Researcher: The target is the HPt (histidine-containing phosphotransfer) domain-containing protein from Rhizorhapis: MIKLDWERALENVDGSEDLLLELAKVFIESSPDMMQQAREAINSGDAGALHRAAHNIKGSARIFAVGDAVDEAMRLEVMGAEGDLRDAEECFAALDKTVAQLTAVLKELIGQAGAGEKKKL

The starting nanobody, numbered sequentially along its chain, is: QVQLVESGGGVVQAGGSLRLSCAASGSLSSINLRAWYRQAPGNVRRLVAAINQSGSYINYEDSVRGRFTISRDNAENTVSLQMNSLKPEDTAIYYCNVLNVDVDDDKITVSWGQGTQVTVSS

Folding the sequences together gives this model.
Amino acid sequence: MIKLDWERALENVDGSEDLLLELAKVFIESSPDMMQQAREAINSGDAGALHRAAHNIKGSARIFAVGDAVDEAMRLEVMGAEGDLRDAEECFAALDKTVAQLTAVLKELIGQAGAGEKKKL
Amino acid sequence: QVQLVESGGGVVQAGGSLRLSCAASGSLSSINLRAWYRQAPGNVRRLVAAINQSGSYINYEDSVRGRFTISRDNAENTVSLQMNSLKPEDTAIYYCNVLNVDVDDDKITVSWGQGTQVTVSS
């Protein structure tokens, strides 16, 4: 189970909960494509493509202050930068699990925020 | 920090159109979100539309969907909002917003424009 520190993530967006929720939606919608790009890079042995895909995943995960996702993406990023993909499959499997957990937590938070923020018209 | 310059606001009749533009000074990384927010008199600031760097993610508030189009130009570091079929309830101050993740130093910055007034008369 990943630990999501919402208050720390809010600091990254100057306390704007609306902005953080929008970024959560961006992550949920974009992470499958980012993970697929990393998977394809590993399958083809394309170290440059892995470096770029992992770099994007790392930056996107950092918004939510989730250390496990950032660390695992950084490991893949380094493997791509160095051209040493021997452990890439194992690292990708860990990251894939962490991204799925982050996605689930973000979906729950989005649902809770919508329920608590009904507006009278 | 990225500085934002908005333009394109003004007064328009209901049913009319306006185009807002926002230029970001400085560099944007490949990980950024560009957005327009608005604040009507007596209300809190709310999202109108957002777009990511690639254009693969676009979101609109329900009340503007189909009438407004957000777009961006990555070479010029701009975000624009084409507003068609304007209604009096669209009257607000519109704010440009950019979130930027600097991928080399892990720095996240959030920038806001000063706002541009849009007034739609009946």
């Amino acid at each position: 189970m990943i630990k999501l520190d919402w208050e720390r993530a809010l600091e990254n967006v100057d306390g704007s909960e609306d902005l953080l929720l929008e970024l959560a939606k961006v992550f949920i919608e974009s992470s499958p494509d980012m993970m697929q790009q990393a998977r394809e890079a590993i399958n083809s042995g394309d170290a440059g493509a892995l470096h770029r895909a992992a770099h994007n995943i790392k930056g996107s995960a950092r918004i939510f202050a989730v250390g496990d996702a950032v660390d695992e993406a950084m490991r893949l990023e380094v493997m791509g930068a160095e051209g040493d993909l021997r452990d890439a499959e194992e690292c990708f499997a860990a990251l894939d699990k962490t991204v799925a957990q982050l996605t689930a937590v973000l979906k729950e938070l989005i649902g809770q925020a919508g329920a608590g923020e009904k507006k009278k018209l | 920090q990225v500085q934002l310059v908005e333009s394109g606001g003004g007064v328009v009749q209901a049913g009319g159109s306006l185009r807002l533009s926002c230029a970001a000074s400085g560099s944007l990384s490949s990980i950024n979100l560009r957005a327009w927010y608005r604040q009507a008199p007596g209300n809190v600031r709310r999202l109108v539309a957002a777009i990511n760097q690639s254009g693969s993610y676009i979101n609109y508030e329900d009340s503007v969907r189909g009438r407004f189009t957000i777009s961006r130009d990555n070479a010029e570091n701009t975000v624009s909002l084409q507003m068609n079929s304007l209604k009096p309830e669209d009257t607000a101050i519109y704010y440009c917003n950019v979130l930027n993740v600097d991928v080399d130093d892990d720095k996240i910055t959030v920038s806001w424009g000063q706002g541009t007034q849009v007034t739609v008369s009946s």

Where does it sit?

Modeller: On a mostly helical surface. The target offers a hydrophobic patch of V13, L19, L23, V26 and I63, bordered by polar residues such as E22, H55, N56 and R62. All three binder CDR loops and a little framework meet it. The structures and binding changes here are computed, and none is confirmed by measurement.

Researcher: Would S29->G in CDR1 be expected to raise or lower binding?

Modeller: Raise it, most likely. Neither residue steadily touches the target, so contacts don't explain the gain, though glycine may let the loop bend more comfortably. This becomes the working design.

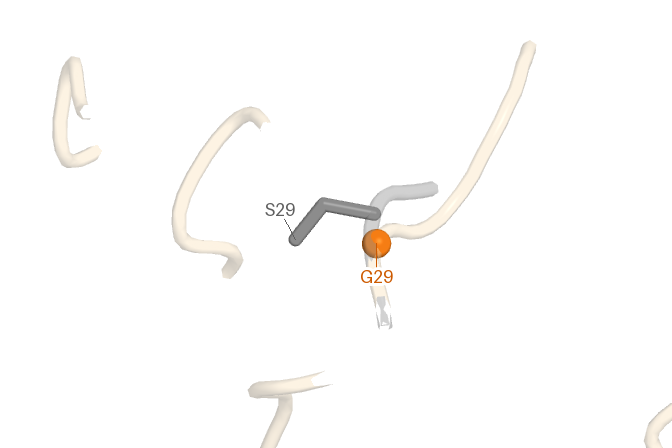
Binder substitution S29->G, with no target residue near enough to draw; close-ups show the old side chain in gray, the new in orange and target residues in blue. Dashes in these pictures mark polar contacts in a single prediction; the text follows the consensus of the predictions, so the two can differ.

Researcher: How would you rate L99->F in CDR3?

Modeller: Beneficial, by prediction. In the working design leucine rests against target L23, whereas phenylalanine also reaches V13, L19 and I63. The larger ring plausibly fills more of the hydrophobic patch, although binder V101 loses target I63 and binder I108 loses target R62. F99 is carried forward.

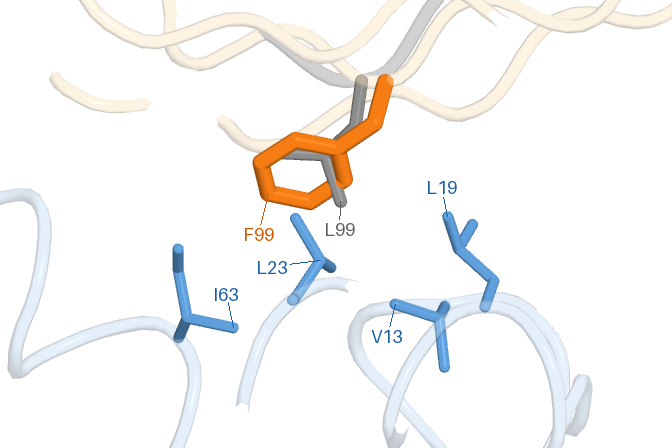
Binder L99->F with target V13, L19, L23 and I63.

Researcher: Does the L33->I variant, in CDR1, outperform the working design?

Modeller: No, it is predicted to underperform badly. Leucine touches target E22, L23 and V26. Isoleucine loses E22, and binder F99 comes away from target L19. The two side chains are equally large, so branching nearer the backbone probably spoils the fit. L33 stays.

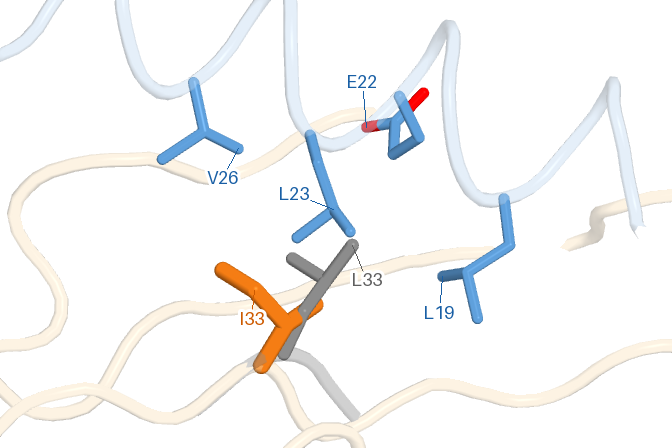
Binder L33->I with target L19, E22, L23 and V26.

Researcher: Should I worry about Y57->R in CDR2?

Modeller: Yes, binding is predicted to worsen sharply. Tyrosine hydrogen-bonds to target E22 and lies against E22, K25, V26 and E29. Arginine might seem suited to those glutamates, but the variant has no reliable modelled placement. Positive charge seems a poor replacement for the ring.

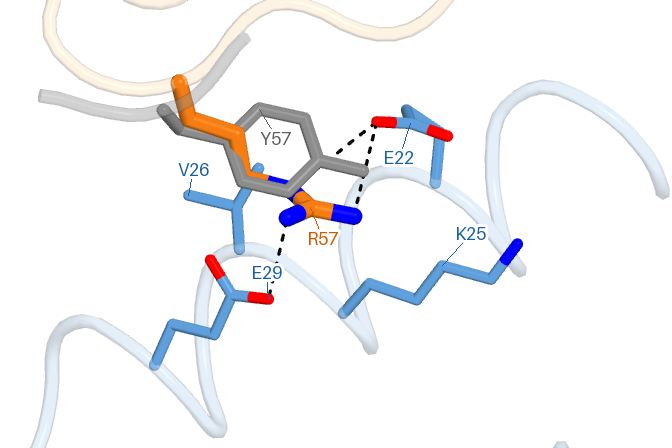
Binder Y57->R with target E22, K25, V26 and E29.

Researcher: Is binding diminished in the Y57->L variant?

Modeller: Yes, the prediction is greatly diminished, and again the binder cannot be placed with confidence. Leucine is hydrophobic but has neither the flat ring nor the hydroxyl, and this spot may need both. Y57 stays.

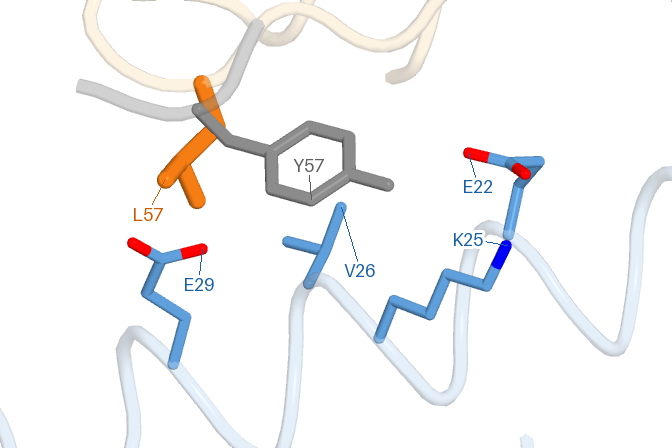
Binder Y57->L with target E22, K25, V26 and E29.

Researcher: Is S30->T in the binder's CDR1 likely to strengthen binding?

Modeller: No, it is predicted to be neutral. Serine only grazes target N56, and threonine hydrogen-bonds to it. A bond that competes with water may add little. The working design keeps serine.

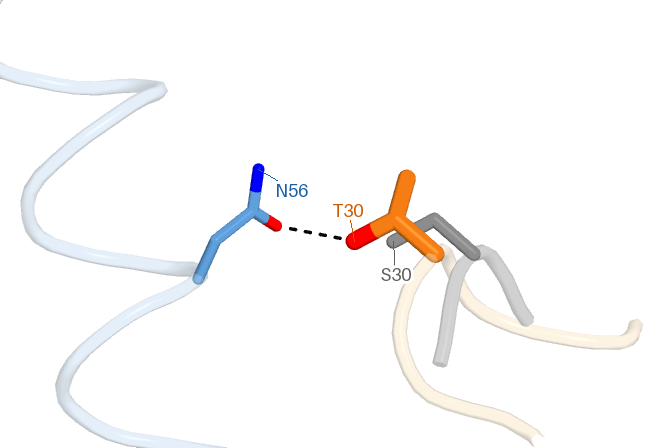
Binder S30->T with target N56.

Researcher: Which way would V103->D in CDR3 move binding?

Modeller: Upward, the predictions suggest. Valine merely brushes target H55, while aspartate forms a hydrogen bond with it. A carboxylate is a natural partner for histidine and probably suits this polar edge better than a greasy side chain. D103 joins the working design.

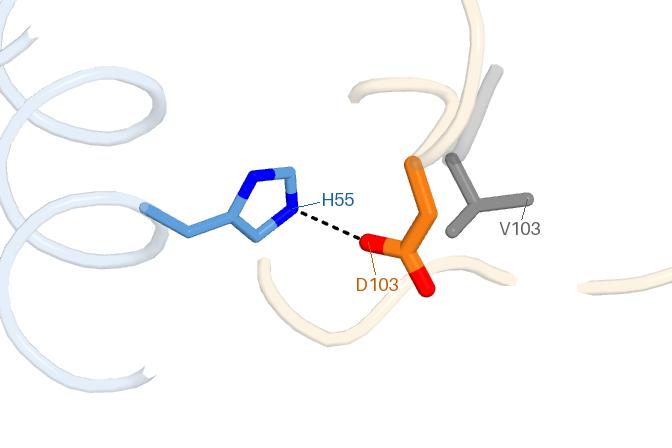
Binder V103->D with target H55.

Researcher: What is your rating of R34->S in CDR1?

Modeller: Harmful, most likely, in the model. Neither residue makes lasting contact with the target, which leaves the loss unexplained. Arginine may support the binder's own loops, and it is retained.

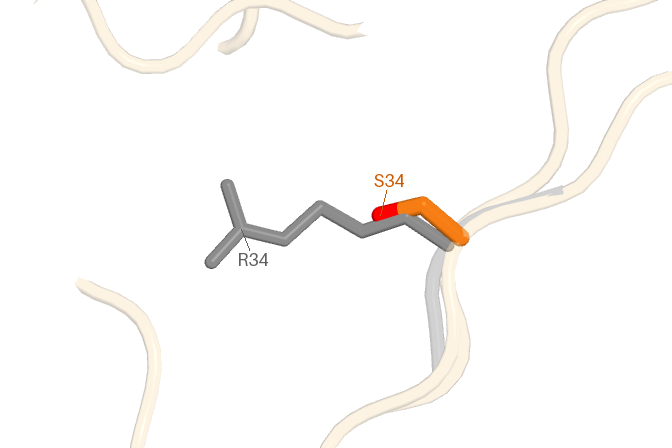
Binder R34->S, with no target residue near enough to draw.

Researcher: Does Q53->E + F99->L, in CDR2 and CDR3, beat the working design?

Modeller: Yes, it is predicted to. Position 53 has no steady target contact before or after. The restored leucine now touches target V13, L19, L23 and I63, just as phenylalanine does, and binder V101 and I108 both gain contact with I63. The smaller residue may leave its neighbours room, but the substitutions come together, so neither can take the credit. Both are carried forward.

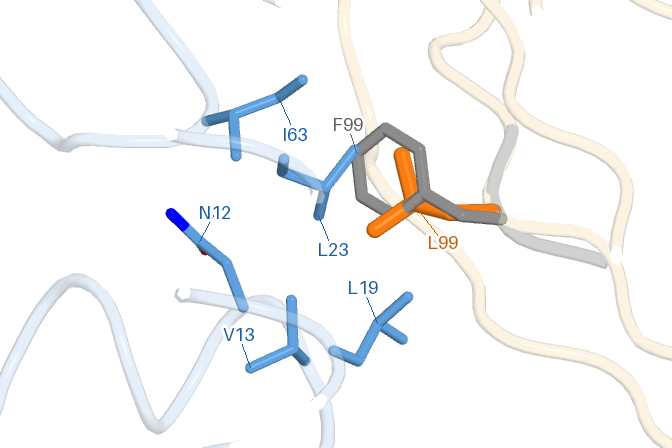
Binder F99->L with target N12, V13, L19, L23 and I63.

Researcher: Could V101->L in CDR3 wreck binding?

Modeller: Yes, a steep decline is predicted. Valine sits against target I63, but leucine meets G59 instead. Binder L99 also loses I63, and binder I108 loses target R62. The longer side chain seems to unsettle a closely fitted cluster.

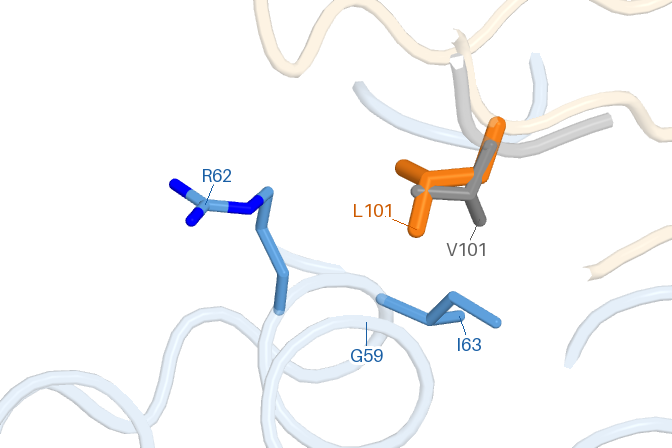
Binder V101->L with target G59, R62 and I63.

Researcher: Does V101->D diminish binding?

Modeller: Yes, severely, as computed. Aspartate gives up target I63 and only skims G59, and binder L99 again loses I63. A charge is costly beside a hydrophobic surface. Taken with the leucine variant, this suggests the position needs something both small and nonpolar. V101 stays.

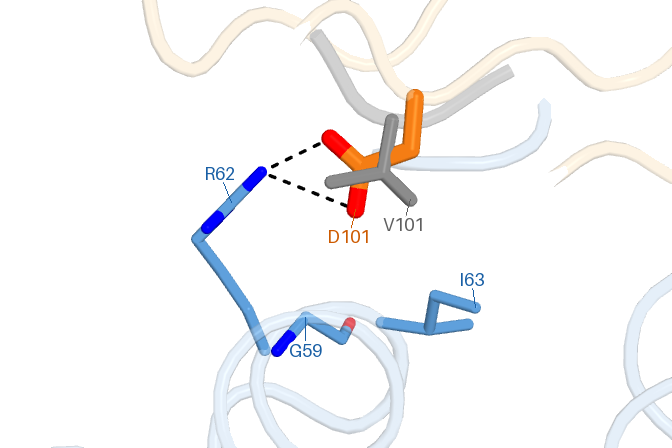
Binder V101->D with target G59, R62 and I63.

Researcher: Is N52->F in CDR2 likely to tighten binding?

Modeller: No, predicted binding weakens. Asparagine lightly touches the target's V26 and S30, while phenylalanine presses against both and reaches M34. The added contact doesn't account for a loss, though the ring may be too bulky here. N52 is kept.

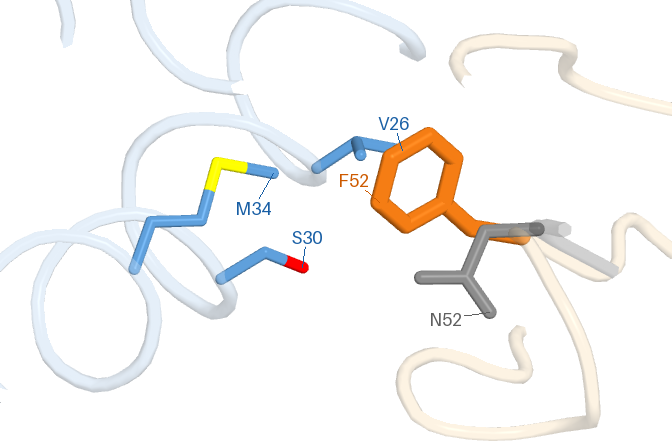
Binder N52->F with target V26, S30 and M34.

Researcher: Would Y57->I + D106->G, in CDR2 and CDR3, raise or lower binding?

Modeller: Lower it a great deal, by prediction, with no dependable bound arrangement. The variant removes the tyrosine that meets target E22, K25, V26 and E29, along with the aspartate that forms salt bridges to target K58 and R62. The other Y57 variants suggest that losing tyrosine could be enough, so the cost of D106->G is unknown. Neither is adopted.

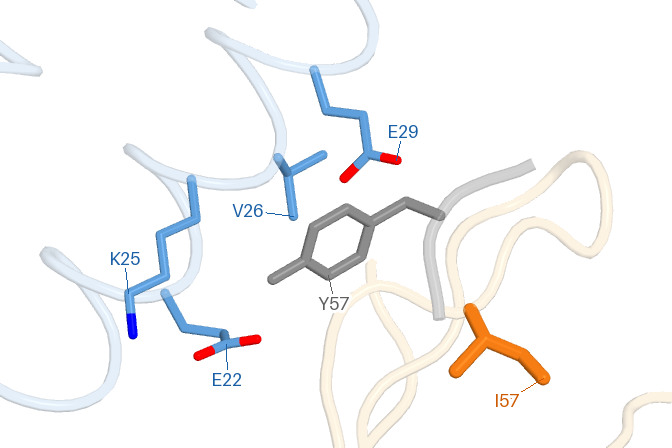
Binder Y57->I, with the variant laid onto the earlier design's pose, beside target E22, K25, V26 and E29.

Researcher: How does I31->N in CDR1 rate?

Modeller: As harmful to predicted binding. Isoleucine lies against target N56 and G59. Asparagine keeps both contacts and adds hydrogen bonds to target S60 and the backbone of N56. Those bonds may not repay the cost of stripping water from an amide, so isoleucine, which remains, is perhaps the better cover.

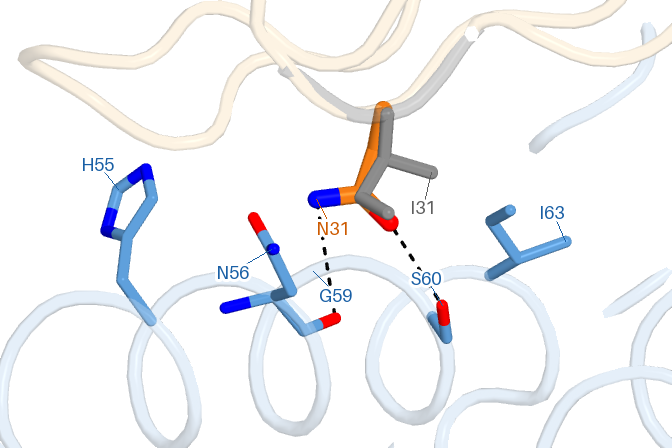
Binder I31->N with target H55, N56, G59, S60 and I63.

Researcher: Does the I108->H variant, in CDR3, outperform the working design?

Modeller: No, its computed binding falls far short. Like isoleucine, histidine touches target N12, R62 and I63, and it adds a hydrogen bond to the I63 backbone. However, binder L99 and V101 both lose I63. The polar ring appears to gain its bond at the expense of the neighbouring packing.

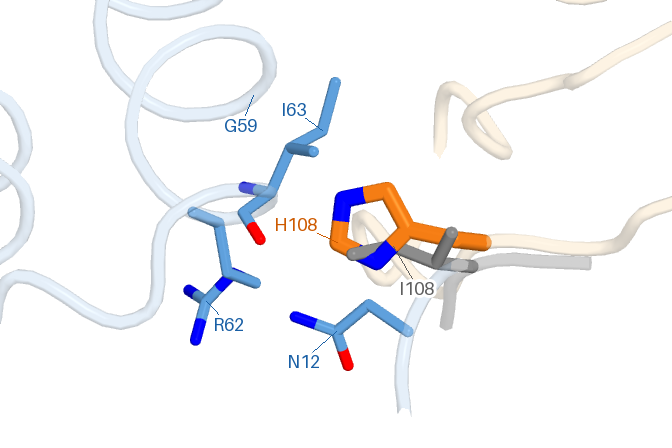
Binder I108->H with target N12, G59, R62 and I63.

Researcher: Should S56->H in the binder's CDR2 concern me?

Modeller: No, it seems to leave predicted binding alone. Both residues make only glancing contact with target E29. Binder N52 gains a hydrogen bond to the target's S30, with no evident benefit. Serine stays.

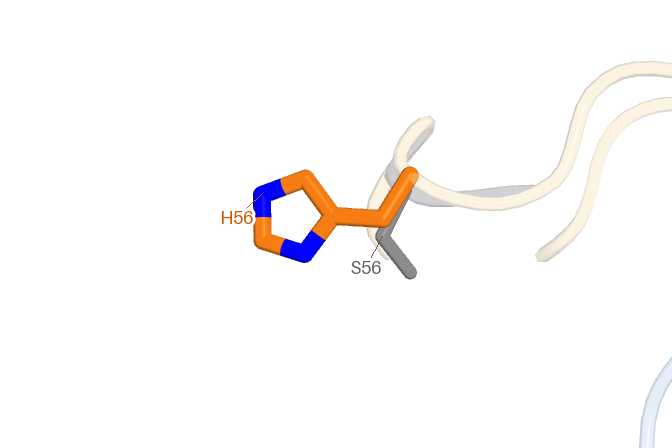
Binder S56->H, with no target residue near enough to draw.

Researcher: Is binding reduced with S56->G?

Modeller: No, it is expected to be undiminished. Glycine drops the faint contact with target E29. Since a larger residue and a smaller one both perform like serine, this side chain probably contributes little. The working design is unchanged.

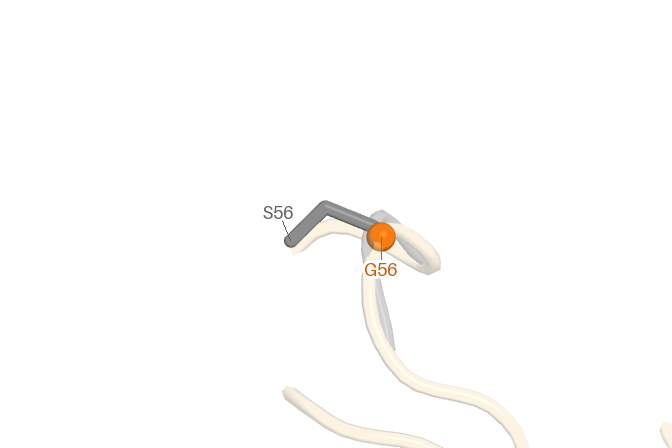
Binder S56->G, with no target residue near enough to draw.

Researcher: Is I108->W likely to strengthen binding?

Modeller: No, it is predicted to weaken it greatly. Tryptophan keeps target I63, trades N12 and R62 for L23, and hydrogen-bonds to the backbone of G59. Binder Y37 and W112 gain target L19, and binder V110 gains target D14. Meanwhile binder S30 loses a hydrogen bond to target N56, and binder L99 and V101 again lose I63. The bulky ring appears to shift the whole interface. I108 stays.

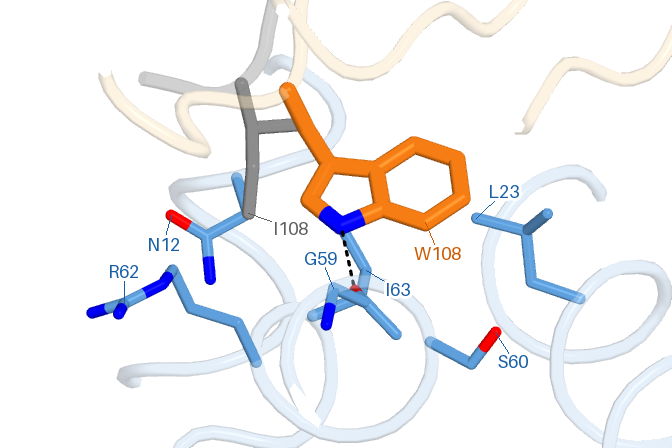
Binder I108->W with target N12, L23, G59, S60, R62 and I63.

Researcher: Which design is best overall?

Modeller: The one carrying S29->G + Q53->E + V103->D, with position 99 back at leucine. Its modelled interface is confident, and it is predicted to bind far better than the start: QVQLVESGGGVVQAGGSLRLSCAASGSLGSINLRAWYRQAPGNVRRLVAAINESGSYINYEDSVRGRFTISRDNAENTVSLQMNSLKPEDTAIYYCNVLNVDDDDDKITVSWGQGTQVTVSS

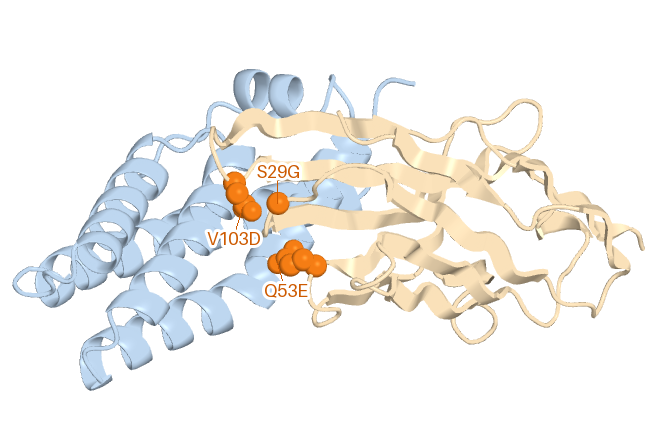
The final complex, with the target in pale blue, the binder in pale orange and side chains that differ from the start as orange spheres.

Researcher: So what does this target want from a binder?

Modeller: The predictions favor a closely fitted hydrophobic centre. Binder L99, V101 and I108 gather around target I63, with L99 also covering V13, L19 and L23, although phenylalanine works at 99 too. The binder does best with leucine at 33, against target L23 and V26, and isoleucine at 31, over target N56 and G59. Tyrosine at 57 appears essential, supplying a broad ring and a hydrogen bond to target E22.

At the polar edge, aspartate at binder 103 suits target H55. Binder D106 pairs with target K58 and R62, though its value is not isolated. Away from direct contact, the predictions favor glycine at binder 29 and arginine at 34, while binder 30 and 56 tolerate the substitutions tried.

They argue against replacing Y57, changing the branching at 33, adding bulk at 52, 101 or 108, and placing polar groups at 31, 101 or 108. Here, an extra hydrogen bond does not appear to make up for disturbed hydrophobic packing.